# Minibinder mutations against an invasion associated locus B family protein

The target is a bacterial invasion associated locus B family protein.

Target sequence: MRQRWMPVVLLLLVTWLAPAAPAGAQSPELKGTYRDWNLFVYKDKSGRVCYIASEPQKMQGDYSKRGPAAVLVAKFPIKPPNVQVSVQAGYPYKKNSTVTMKIDKKTYSLFTDGENAFARTAKEDKRIIEAMKKGRKMTVRGTSRKGTYSLDTYSLLGFTKAYRAMLDACKK

Starting binder: MLKVKVGGKEFEFDLSKMSEEEREKGFEEVKKAALEEIKKNGPFPMISIEVGDRAYMVFNLKEDKLEDNLLSLLRFVAREYQ

All structures and binding outcomes here are computed predictions, and none comes from an assay.

## Strand 4, the loops and their neighbors

The first candidate carries Y56F, which enhances predicted binding. On binder strand 4, Tyr56 rests against target Phe118, while Phe56 also reaches target Phe111. This aromatic patch seems to prefer a ring without a polar hydroxyl. The candidate becomes the current lead.

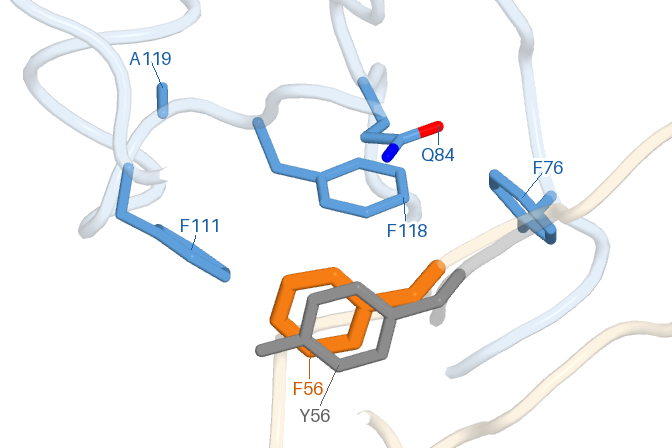
Y56F, with the old side chain in gray, the new one in orange, and target residues including Phe111 and Phe118 in blue. Each close-up shows one of several predicted models, with close polar atoms joined by dashes; the text goes by what most predictions agree on, which may be fewer bonds.

With N41S, D53A and F59W in place, predicted binding falls sharply. In the current lead, binder Asn41 on helix 1 meets target Pro22. Binder loop residue Asp53 contacts target Pro80 and Asn82, and binder Phe59 lies against target Tyr51 and Leu72. The candidate cannot be placed reliably, so no single mutation can be blamed. All are dropped.

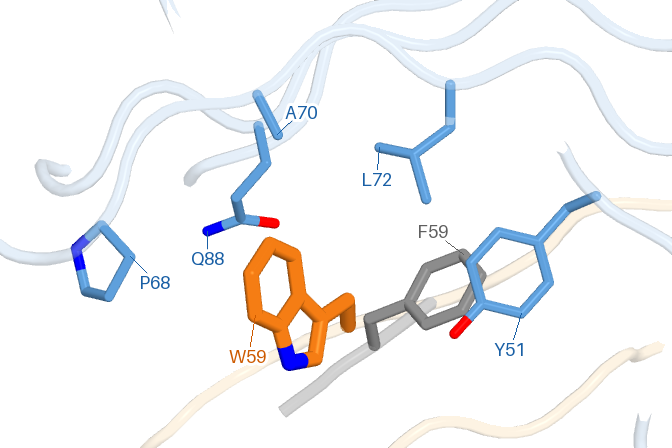
F59W beside target Tyr51, Leu72 and Gln88.

G7N is predicted to leave the binder about as potent as the current lead. Binder loop residue Gly7 grazes target Asp44, and Asn7 only brushes target Gln26 and Asp44. The new amide apparently finds no firm partner, and it is not kept.

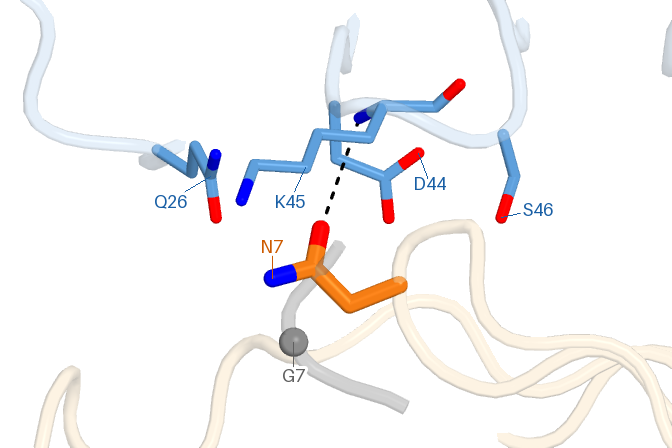
G7N near target Gln26 and Asp44.

Within binder helix 2, N69L decreases predicted affinity. Binder Asn69 hydrogen-bonds to the backbone of target Glu115, whereas leucine only skims target Asp113, Glu115 and Asn116. A hydrocarbon side chain cannot make that bond, which probably explains the loss. Asn69 stays.

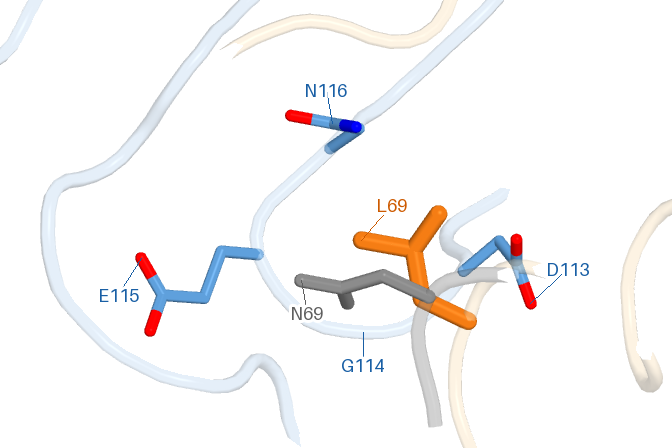
N69L alongside target Asp113, Glu115 and Asn116.

Here G8H is examined, and modelled binding is essentially unaffected. Binder Gly8 sits at the fringe of target Asp44 and Lys45, and histidine makes similarly faint contact with target Gln26 and Lys45. The current lead is unchanged.

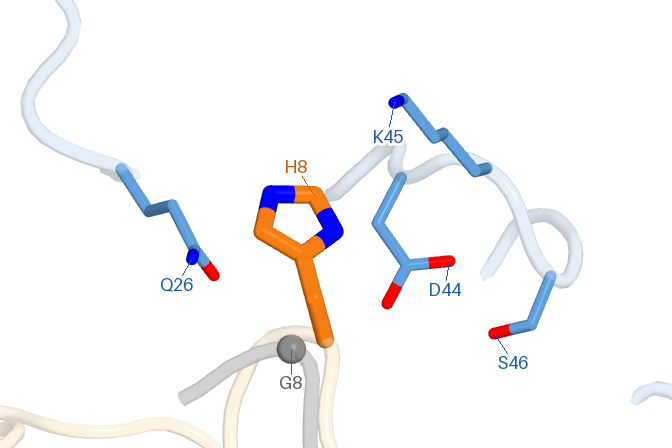
G8H near target Gln26, Asp44 and Lys45.

With A55G and F59N in place, predicted binding rises. On binder strand 4, Ala55 leans on target Phe76, which glycine hardly reaches. Binder position 59 trades ring contacts with target Tyr51 and Leu72 for a hydrogen bond to target Gln88, and binder Met57 gains contact with target Ala74. The amide pairing may help, or the strand may settle better, but the effects cannot be separated. Both mutations carry forward.

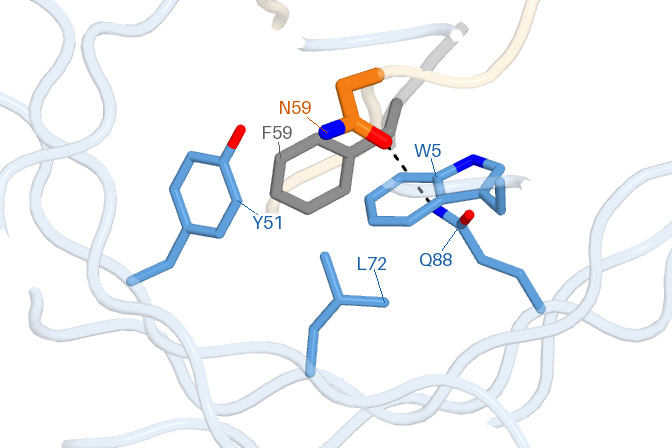
F59N among target Tyr51, Leu72 and Gln88.

## The aromatic patch and the helices

F56L is expected to render the binder far less potent than the current lead. Binder Phe56 touches target Phe111 and Phe118. Leucine keeps the latter and meets target Gln84, but loses Phe111. Hydrophobicity alone seems insufficient where a flat ring can fit against other rings. Phe56 stays.

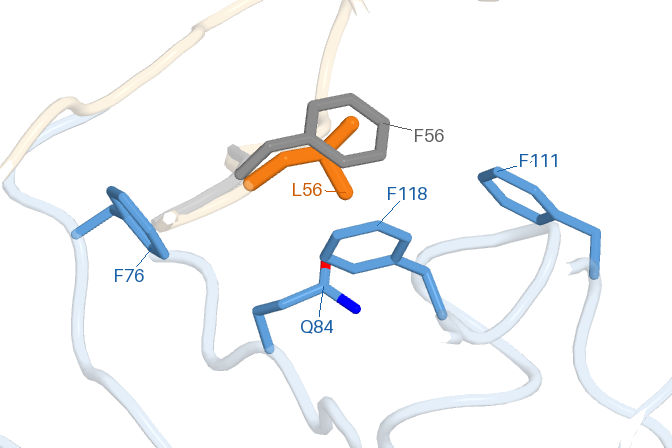
F56L with target Gln84, Phe111 and Phe118.

On binder helix 2, S72K decreases computed affinity. Binder Ser72 hydrogen-bonds to target Asp113, while lysine gives up that bond and brings a positive charge close to target Arg145. Both the lost bond and the repulsion plausibly contribute, and serine is retained.

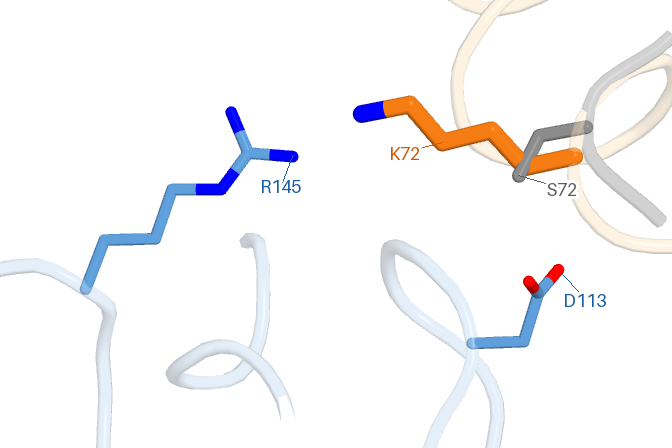
S72K with target Asp113 and Arg145.

Here D53T, K65Y and L73I are examined together, and predicted binding is greatly diminished. Binder position 53 exchanges a backbone hydrogen bond with target Asn82 for contact with target Pro80. On binder helix 2, Tyr65 lies against target Pro92 and Glu115 but lacks lysine's salt bridge to Glu115. Binder Ile73 keeps leucine's partners, target Asp113 and Phe118, and adds Phe111. Binder Asn59 also loses its bond to target Gln88. The lost polar interactions may outweigh the added packing, and the set is dropped.

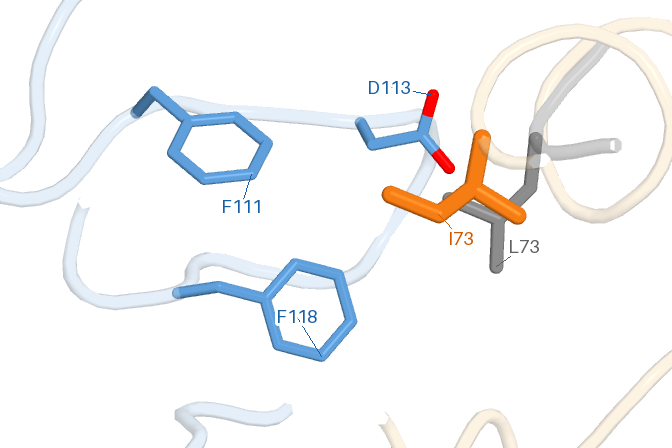
L73I against target Phe111, Asp113 and Phe118.

With N41T in place, modelled binding falls steeply. In the current lead, Asn41 on binder helix 1 rests on target Gln26. The threonine candidate has no dependable bound structure, so the contacts do not explain a loss this large. Asn41 stays.

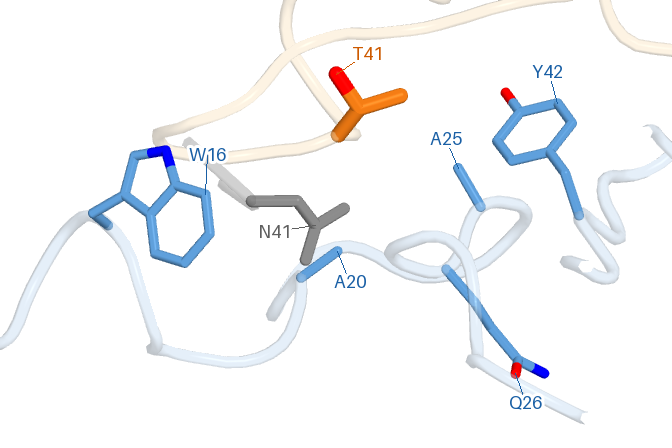
N41T near target Ala25, Gln26 and Tyr42.

R54L, F56M and K65H together are predicted to make the binder much less potent. In the current lead, Arg54 on binder strand 4 forms a salt bridge with target Asp125 and hydrogen-bonds to the backbone of target Ala119 and Arg120. Leucine can do neither. The binder also gives up the Phe56 ring and the lysine that pairs with target Glu115. Any of these could matter, but no reliable complex emerges, and none of the mutations is kept.

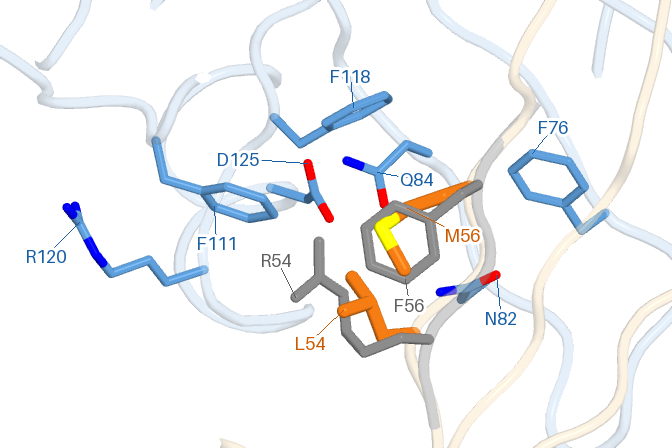
R54L and F56M with target Phe111, Phe118, Arg120 and Asp125.

Within binder helix 2, F76K increases predicted affinity. Binder Phe76 sits against target Phe111. Lysine instead forms a salt bridge with target Asp113 and a hydrogen bond to the backbone of target Thr112, while binder Leu73 picks up the Phe111 contact. A long, positive side chain appears to suit this acidic rim of the patch, even though binder Lys65 loses its salt bridge. This candidate becomes the current lead.

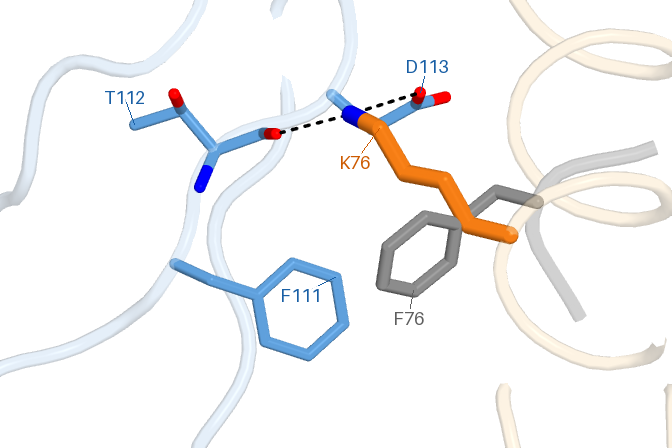
F76K beside target Phe111, Thr112 and Asp113.

## The binder's sheet and adjoining loops

Here the reversal F56Y is examined, and computed binding is strongly diminished. Both rings contact target Gln84, Phe111 and Phe118, so the local partners do not explain the drop. Other contacts come and go, with binder Asn59 losing its bond to target Gln88. The hydroxyl may be costly to accommodate in this largely nonpolar site. Phe56 is retained.

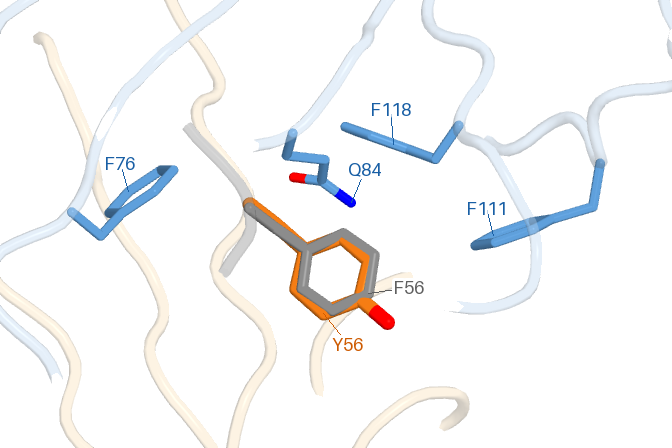
F56Y among target Phe76, Gln84, Phe111 and Phe118.

With G55E, N59F and N60D in place, predicted binding falls far below that of the current lead. Binder Glu55 presses on target Phe76 and Ile78, replacing glycine's backbone hydrogen bond to target Gln84. Binder Phe59 returns to target Tyr51 and Leu72 at the expense of the Gln88 bond. Binder Asp60 loses asparagine's hydrogen bond to target Asn116 and only grazes target Gln88. The whole binder shifts, perhaps reflecting both the lost bonds and a charge placed against nonpolar residues. The set is dropped.

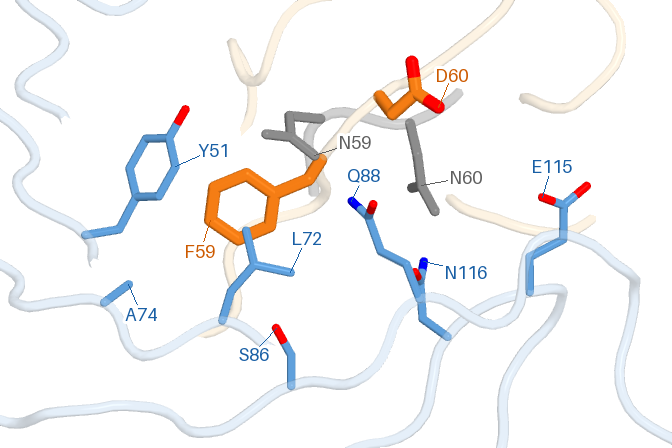
N59F and N60D with target Tyr51, Leu72, Gln88 and Asn116.

G7N, S48I and V58L are expected to render the binder more potent than the current lead. Binder Asn7 now hydrogen-bonds to target Tyr42, where glycine only brushed target Asp44. On binder strand 3, Ser48 scarcely reaches target Phe76, but isoleucine nestles against target Val49 and Phe76. Binder position 58 stays marginal to target Asn116 and Phe118. The new hydrophobic packing is a plausible contributor, since G7N alone was neutral in an earlier lead, but no candidate isolates it. All three are kept.

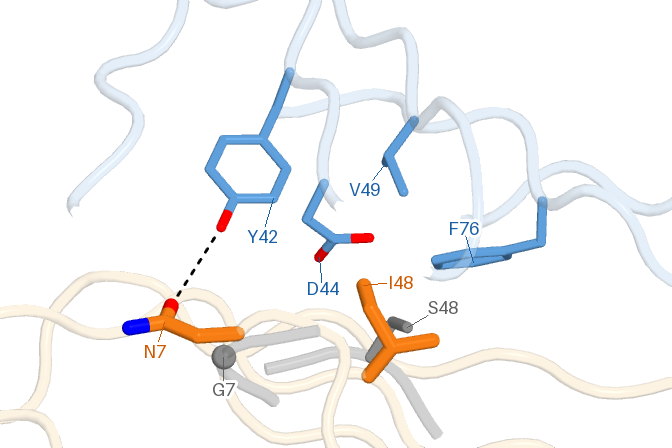
G7N and S48I with target Tyr42, Asp44, Val49 and Phe76.

## The whole interface

This last candidate is the best overall, with a confidently modelled interface and far better predicted binding than the start. It carries G7N, S48I, A55G, Y56F, V58L, F59N and F76K.

Final binder: MLKVKVNGKEFEFDLSKMSEEEREKGFEEVKKAALEEIKKNGPFPMIIIEVGDRGFMLNNLKEDKLEDNLLSLLRKVAREYQ

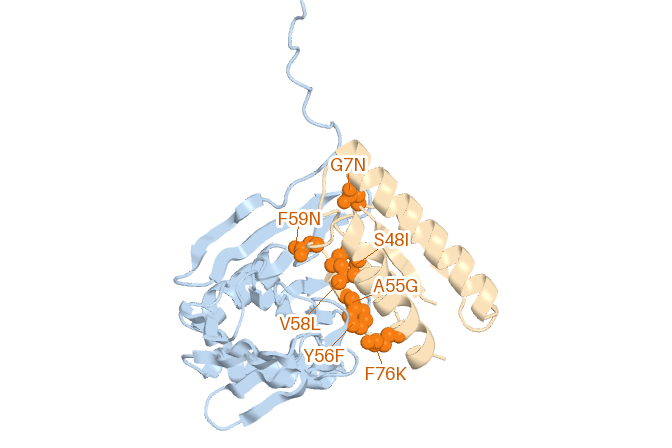
The final complex, with the target in pale blue, the binder in pale orange and side chains that differ from the start as orange spheres.

The predictions favor a nonpolar center surrounded by matched polar contacts. Single mutations give the clearest guidance. Binder position 56 does best with phenylalanine against target Phe111 and Phe118. On binder helix 2, Ser72 and Lys76 suit target Asp113, and binder Asn69 suits the backbone of target Glu115. Binder position 41 favors asparagine, for unclear reasons.

Grouped mutations give weaker support to hydrophobic binder Ile48 against target Val49 and Phe76, to glycine at binder position 55, and to neutral amides at 59 and 60 facing target Gln88 and Asn116. They likewise favor keeping binder Arg54 and Lys65 opposite target Asp125 and Glu115.

In the binder, the predictions disfavor adding a hydroxyl or removing the ring at 56, placing lysine at 72 near target Arg145, putting threonine at 41, and exchanging hydrogen-bonding side chains for nonpolar bulk.